Substitutions in an antibody Fv against a BrnT family toxin

The target is a bacterial BrnT family toxin: MRYDWDETKRQSNIAKHGVDFVAADGFEWDVAFVMTSQSANEPRLVAIAPINLRLHVLVFSIETRIVRIISLRKANKREAKLYAAQT

The starting Fv, numbered sequentially along each chain, is: VH: QVQLQQSGPRLVRPSQTLSLTCAISGDSISSSKQTWSWIRQSPSRGLEWLGRTRLKNSPKNYYAVSVKSRITVNPDTSRNQFTLQLNSVTPEDTALYYCARPSDELFFGWTFEYWGQGTLVTVSS VL: QSALTQPASVSGSPGQSITISCTGTSSDIGPVNLVSWYQQHPDKAPKVLLYDVNPDPSGVSSRFSGSKSGNTASLTISGLQAEDQADYHCSSKVKITGLVFGGGTKLTVL

Here is the predicted structure of the unmutated complex.
């Protein structure tokens, strides 16, 4: 899996969520719950899966074979319940 | 080039344990991004995914609900292989068994590009 | 309950196009297309044809294409050739840990 991102967004994500995009290297795609997101300006996907045993929410788009990371944060209680309901 | 070579007995008696081995060459079972699966095929049920294992980062085993109470998938890093154990077999477990691995190019790890040669296992008295 | 439905058989003549359907429930085939297609010749392991949310055309012959409408995924084979005669299977990721296959479709090239 290859990742790409906007460096300004990476820094903003650290400031806002305390999560560096490099943590996505541990994102467990094989157990991810993936949804579409109806963003105003561009198509986006949303995935919920663990990183190091903590559920995270990854907002991304796919180009060719590259995951372009838009945001990454820990899941909240509602998202954790949504993920559990998919088991 | 990734190759999966299967071995194991082809005849198993009812109530016993079916055990199969998948030896891996051209890749490491400990790959952080790879999962290692067992799939079987029968005329009555077609293809069935049975379970998988992953060793690195967050080791996890996942099993199909239909066999969850009877199945174990065990990695063996020293021999670069993984095994299937299916307990308490019945004639309904007669099938062609495959081990499989996802493509490196595939995004979600649920599309299998590499398959073993298949092992037809008969469960009969 | 989580079985994908495929026609048992389809047929076509060389040079024609054919379509194989794969229908599930909304829980089997969700809003994101995670349906994969496999070709299987007699006595061979399945071979992947189409995969993932945004299939990479470089990994698939241009004669094979996939689409999804509602709870039905479709495989279209154009320019049908004799060697396309095989069994075809669809699969879908179900929830986060499940995988289901269709019952398979035998394609005959007449």
């Amino acid at each position: 899996m290859r990742y790409d991102w906007d460096e300004t967004k990476r820094q903003s994500n650290i400031a806002k969520h305390g999560v560096d995009f490099v943590a996505a290297d541990g994102f467990e795609w094989d157990v991810a719950f993936v949804m579409t997101s109806q963003s105003a300006n561009e198509p986006r996907l949303v995935a919920i899966a663990p990183i190091n045993l903590r559920l995270h929410v990854l907002v991304f788009s796919i180009e060719t074979r590259i995951v372009r990371i838009i945001s990454l944060r820990k899941a909240n209680k509602r998202e954790a319940k949504l993920y559990a309901a998919q088991t | 080039q990734v190759q999966l070579q299967q071995s194991g007995p082809r005849l198993v008696r009812p109530s016993q344990t079916l055990s199969l081995t998948c030896a891996i060459s051209g890749d490491s079972i400990s790959s952080s991004k790879q999962t290692w699966s067992w799939i079987r095929q029968s005329p009555s049920r077609g293809l069935e995914w049975l379970g998988r294992t992953r060793l690195k980062n967050s080791p996890k085993n996942y099993y199909a609900v239909s066999v969850k109470s009877r199945i174990t998938v065990n990695p063996d890093t020293s021999r670069n292989q993984f095994t299937l154990q299916l307990n308490s077999v019945t004639p309904e477990d007669t099938a062609l068994y495959y081990c499989a691995r996802p493509s490196d190019e595939l995004f979600f790890g649920w599309t299998f590009e590499y398959w073993g040669q298949g092992t037809l296992v008969t469960v009969s008295s | 309950q989580s079985a994908l439905t495929q026609p048992a058989s389809v047929s076509g003549s060389p040079g024609q196009s054919i379509t194989i359907s794969c229908t599930g429930t909304s829980s089997d085939i969700g809003p994101v297309n995670l349906v994969s297609w496999y070709q299987q010749h007699p006595d061979k392991a399945p071979k992947v044809l189409l995969y993932d949310v945004n299939p990479d055309p470089s990994g698939v012959s241009s004669r094979f294409s996939g689409s999804k409408s509602g709870n039905t995924a479709s495989l279209t084979i154009s320019g049908l050739q004799a060697e396309d005669q095989a069994d075809y299977h669809c699969s879908s990721k179900v929830k986060i840990t499940g995988l289901v296959f269709g019952g398979g479709t035998k394609l005959t090239v007449l």

Every structure and binding outcome here comes from computation rather than experiment.

1. The first variant combines heavy-chain K56Y with light-chain K95G. Lys56, in CDR-H2, has no steady target contact, while Lys95, in CDR-L3, rests against target Gln86. The pair is predicted to strengthen binding and is carried forward. Tyr56 hydrogen-bonds to target Asp30, and Gly95 gives up the Gln86 contact. In the heavy chain, Asn57 replaces Ser58 as a hydrogen-bond partner of target Glu28, while Phe107 and Trp110 lose contacts. The tyrosine may suit the acidic patch and the glycine may relax its loop, but their effects cannot be separated.

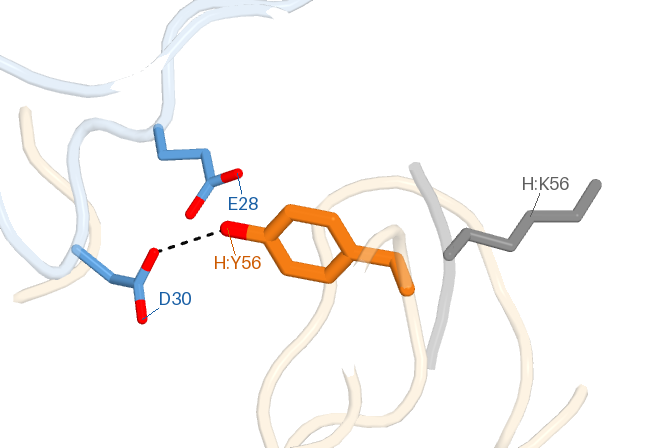
Heavy-chain K56Y beside target Glu28 and Asp30, with the old side chain gray, the new one orange and target residues blue. Only one of the repeated predictions is pictured each time, with dashes for its possible hydrogen bonds; only those that persist from model to model count as bonds in the text.

2. Heavy-chain R54K and F108M replace an arginine salt-bridged to target Glu28 and Asp30 and a CDR-H3 ring lying against target Trp29, Phe60 and Ile62. If both are introduced, binding is expected to stay about the same, so neither is kept. Lys54 preserves both salt bridges, suggesting that charge is what matters there. Met108 finds no steady contact, but heavy-chain Phe107 reaches target Trp29 and may compensate.

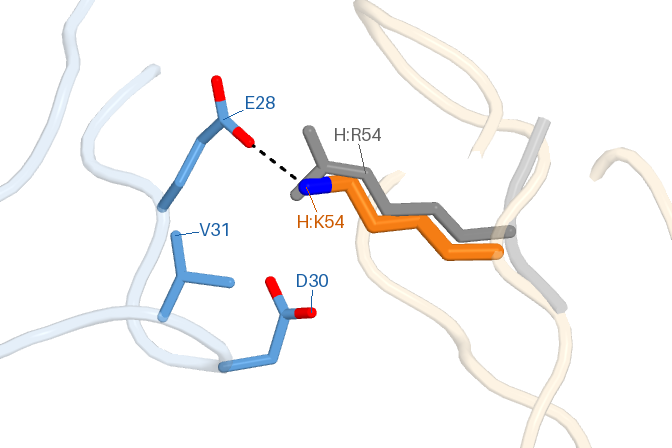
Heavy-chain R54K with target Glu28, Asp30 and Val31.

3. Light-chain P31G and N54S alter a CDR-L1 proline that grazes target Thr36 and a CDR-L2 asparagine with no steady contact. They leave the predicted hold on the target essentially as it was and are set aside. Gly31 still only brushes Thr36 and Ser54 remains unengaged, so both probably contribute little.

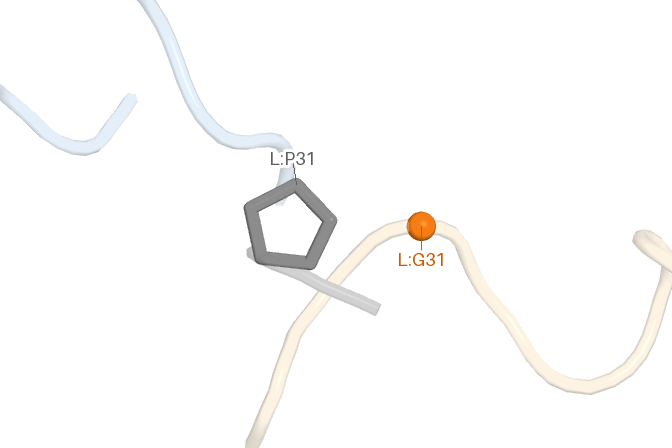
Light-chain P31G, with the old binder laid onto the new pose and no target residue close enough to draw.

4. Heavy-chain T35R and Y56H change two partners of target Asp30: Thr35, in CDR-H1, sits against it, and Tyr56 hydrogen-bonds to it. Together they weaken predicted binding and are dropped. Arg35 still touches Asp30, but His56 disengages and the pose shifts, costing heavy-chain Arg52 and Asn57 their hydrogen bonds despite new CDR-H3 packing. Either crowding by arginine or loss of the tyrosine's bond could be responsible.

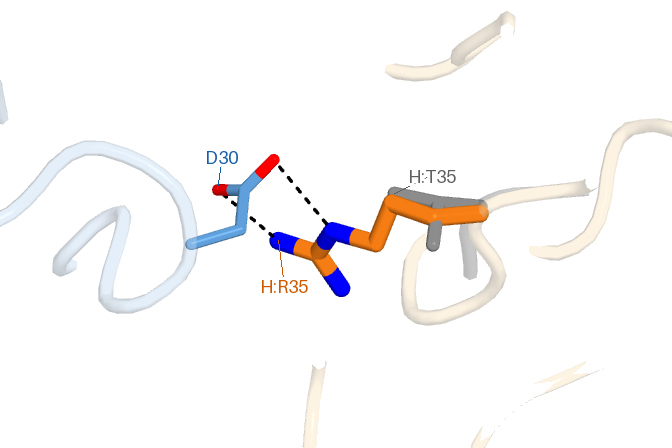
Heavy-chain T35R with target Asp30.

5. Heavy-chain R54N replaces the arginine bridging target Glu28 and Asp30, and light-chain K93F replaces a CDR-L3 lysine hydrogen-bonded to the backbone of target Ala32. With both introduced, binding is predicted to weaken greatly, and the variant is discarded. No reliable pose emerges, so its contacts are unknown. Asparagine has no charge and a phenyl ring cannot donate the lysine's hydrogen bond, so separate polar anchors plausibly fail together.

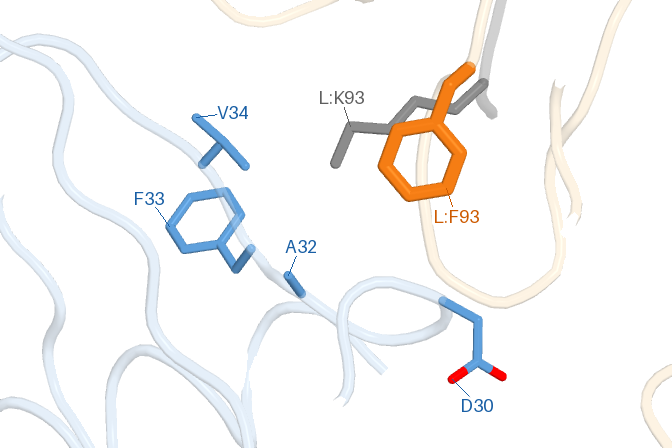
Light-chain K93F laid onto the earlier design's pose, with target Asp30, Ala32, Phe33 and Val34.

6. Heavy-chain K33R accompanies light-chain P31N. Lys33, in CDR-H1, engages target Asp25 through packing, a salt bridge and a hydrogen bond to its backbone, while Pro31 skims target Thr36. The modelled hold is about the same as in the best design so far, which stands. Arg33 keeps only the backbone bond, and Asn31 lightly touches target Val34 and Met35. The Asp25 salt bridge therefore appears dispensable.

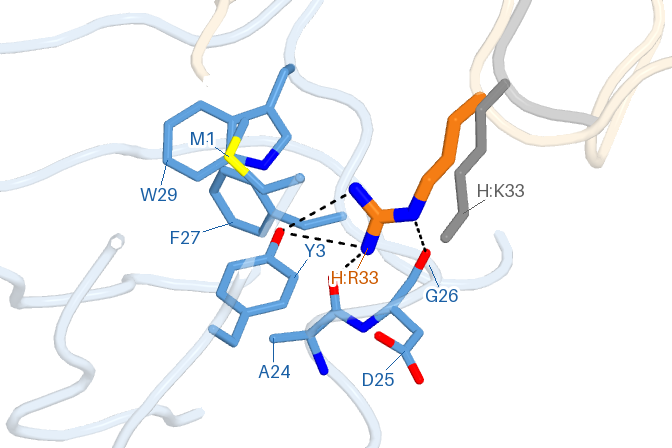
Heavy-chain K33R with target residues including Ala24, Asp25 and Gly26.

7. Heavy-chain F107M changes a CDR-H3 ring resting on target Met1, and light-chain N54W changes an unengaged asparagine. The pair has little effect on predicted binding and is not retained. Met107 contacts target Met1, Trp29 and Val67, and Trp54 meets target Ile62. The contacts do not explain why this added hydrophobic packing brings no gain.

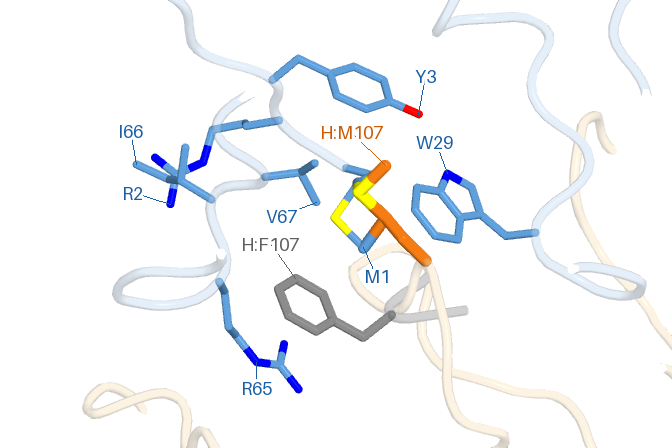
Heavy-chain F107M with target residues including Met1, Trp29 and Val67.

8. Heavy-chain T35K and light-chain N54Q replace the threonine against target Asp30 and the same unengaged asparagine. If they are introduced, binding is expected to weaken, so both are dropped. Lys35 lies against Asp30 without forming a salt bridge, and Gln54 makes no steady contact. Heavy-chain Trp110 regains a hydrogen bond, but heavy-chain Lys33 loses its packing against target Asp25. A long side chain may fit poorly at heavy-chain position 35, even with a complementary charge.

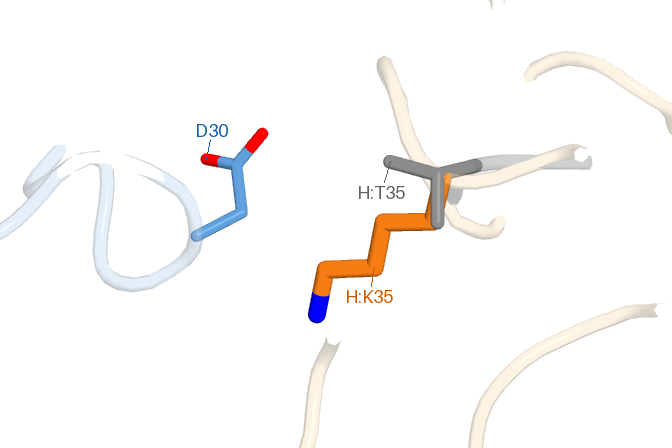
Heavy-chain T35K with target Asp30.

9. Heavy-chain F107I and light-chain K93F replace the ring on target Met1 and the lysine bonded to the backbone of target Ala32. They leave the predicted hold looser and are rejected. Ile107 touches target Met1, Ile62 and Val67, but Phe93 has no steady partner, and heavy-chain Asn57 loses its bond to target Glu28. As in variant 5, the missing donor at light-chain position 93 is a plausible cause, though it is not isolated.

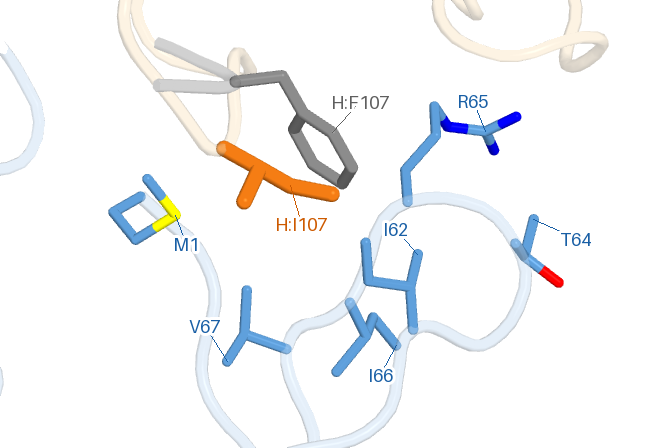
Heavy-chain F107I with target residues including Met1, Ile62 and Val67.

10. Heavy-chain R52S is paired with heavy-chain F108V. Arg52, in CDR-H2, holds target Asp30 by a salt bridge and a hydrogen bond to its backbone, and Phe108 covers target Trp29, Phe60 and Ile62. These substitutions weaken computed binding and are not kept. Neither smaller residue makes steady contact, and heavy-chain Thr35 also leaves Asp30. Because variant 2 tolerates lost packing at position 108, removing the arginine may matter more.

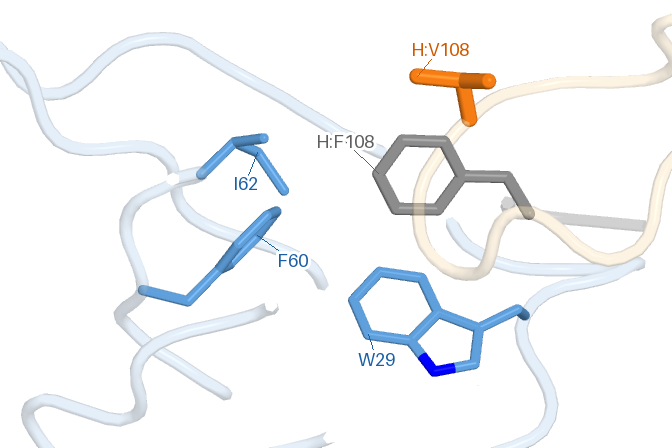
Heavy-chain F108V with target Trp29, Phe60 and Ile62.

11. Heavy-chain R54L replaces the arginine paired with target Glu28 and Asp30, while light-chain D56E lengthens a CDR-L2 aspartate that grazes target Arg65. If both are made, binding is predicted to weaken, so the best design so far stands. Leu54 only brushes Asp30, and Glu56 gains a backbone hydrogen bond with Arg65. That bond probably cannot repay the lost salt bridges, which lysine preserves in variant 2.

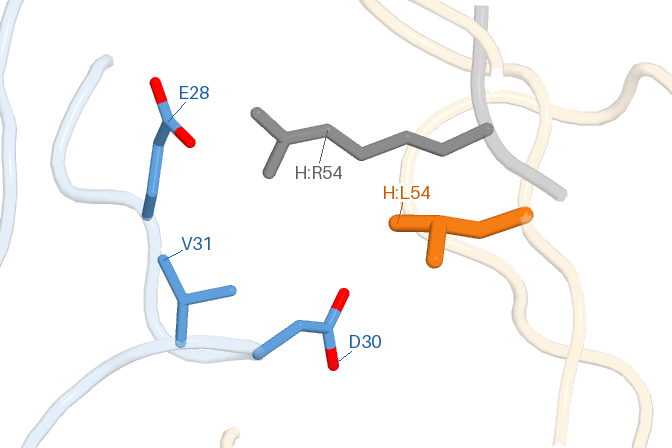
Heavy-chain R54L with target Glu28, Asp30 and Val31.

12. Light-chain P31N and I96T alter the proline skimming target Thr36 and a CDR-L3 isoleucine nestled among target Val31, Phe33, Tyr83, Gln86 and Thr87. They leave the predicted hold tighter, and both are carried forward. Thr96 still lies against Phe33, Tyr83 and Gln86, and hydrogen-bonds to Thr87 and, backbone to backbone, to Gln86. Asn31 grazes target Val34, Met35 and Thr36, and heavy-chain Phe108 gains target Val67. Threonine's methyl and hydroxyl may suit this partly polar site, though neither substitution is tested alone.

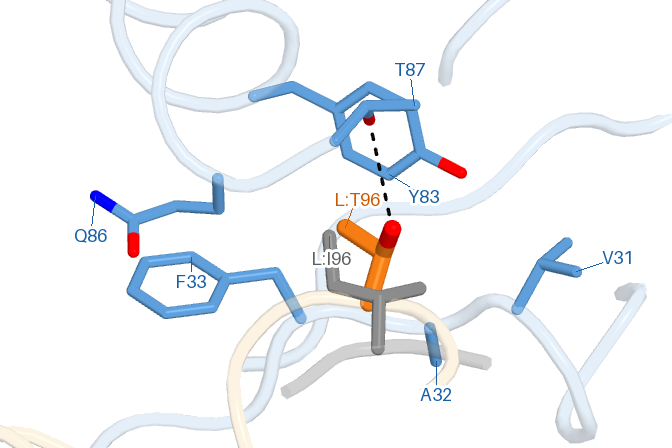
Light-chain I96T with target residues including Phe33, Tyr83, Gln86 and Thr87.

13. Heavy-chain T35L and light-chain P57K replace the threonine against target Asp30 and a CDR-L2 proline that just reaches target Arg65. The pair weakens predicted binding and is dropped. Leu35 still contacts Asp30 and Lys57 lies against Arg65, while heavy-chain Phe108 loses target Val67. Bulk at position 35 is again a possible cause, as is placing a lysine beside a positively charged arginine.

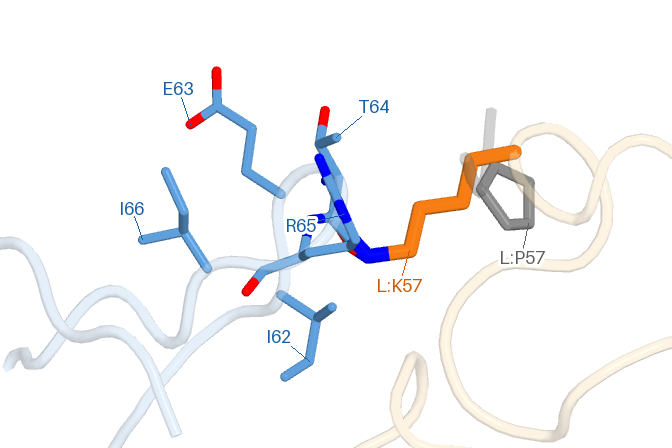
Light-chain P57K with target Ile62 through Ile66, including Arg65.

14. Heavy-chain F108V and light-chain K93R replace the ring against target Met1, Trp29, Ile62 and Val67 and the lysine bonded to target Ala32. With both in place, binding is expected to stay about the same, and neither is adopted. Val108 this time contacts target Met1, Trp29, Phe60 and Ile62, while Arg93 hydrogen-bonds to the backbones of target Trp29 and Ala32. Each apparently preserves the chemistry its site needs.

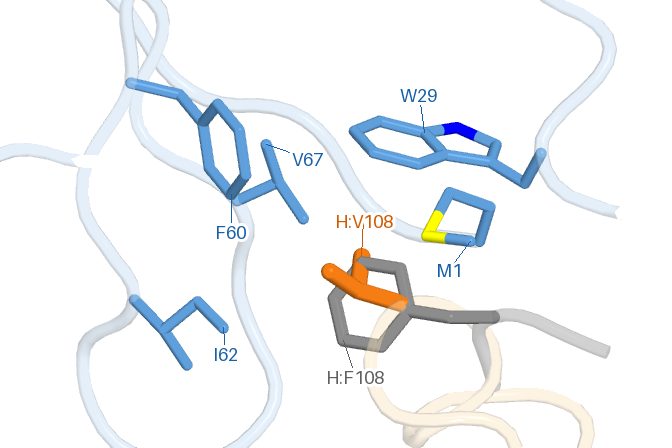
Heavy-chain F108V with target Met1, Trp29, Phe60, Ile62 and Val67.

15. Heavy-chain L106I changes a CDR-H3 leucine against target Arg65, and light-chain T96P changes the threonine that meets target Phe33 and Tyr83 and hydrogen-bonds to Gln86 and Thr87. They leave the modelled hold much as it was and are not kept. Ile106 only grazes target Arg2 and Arg65. Pro96 fills the threonine's site without its hydrogen bonds, so those bonds alone are unlikely to explain variant 12, although new packing by heavy-chain Phe107 and light-chain Thr97 may compensate.

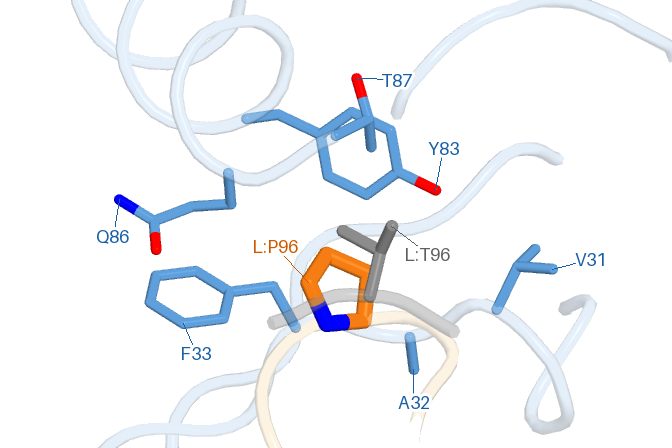
Light-chain T96P with target residues including Phe33, Tyr83, Gln86 and Thr87.

The best design overall is variant 12, which carries heavy-chain K56Y and light-chain P31N, K95G and I96T. It is predicted to bind far better than the starting Fv, with moderate confidence in the modelled interface. Its sequence is: VH: QVQLQQSGPRLVRPSQTLSLTCAISGDSISSSKQTWSWIRQSPSRGLEWLGRTRLYNSPKNYYAVSVKSRITVNPDTSRNQFTLQLNSVTPEDTALYYCARPSDELFFGWTFEYWGQGTLVTVSS VL: QSALTQPASVSGSPGQSITISCTGTSSDIGNVNLVSWYQQHPDKAPKVLLYDVNPDPSGVSSRFSGSKSGNTASLTISGLQAEDQADYHCSSKVGTTGLVFGGGTKLTVL

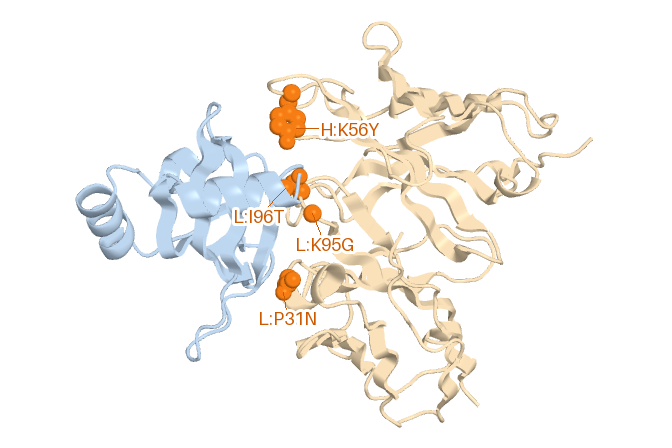
The final complex, with the target pale blue, the binder pale orange and side chains that differ from the start as orange spheres.

Because substitutions come in pairs, the preferences of single positions are inferences. Around target Glu28 and Asp30, the predictions favor positive charges and hydrogen-bond donors from the heavy chain: Arg52, arginine or lysine at 54, Tyr56 and Asn57, with compact Thr35 alongside. The target's hydrophobic patch around Trp29 and Ile62 takes heavy-chain Phe108, though other nonpolar residues can be tolerated there. From the light chain, the predictions favor lysine or arginine at 93 to bond with the backbone of target Ala32, and compact threonine or proline at 96, beside Gly95, to fit against target Phe33, Tyr83 and Gln86. They disfavor enlarging heavy-chain Thr35, removing the charge at heavy-chain 52 or 54, and placing phenylalanine at light-chain 93.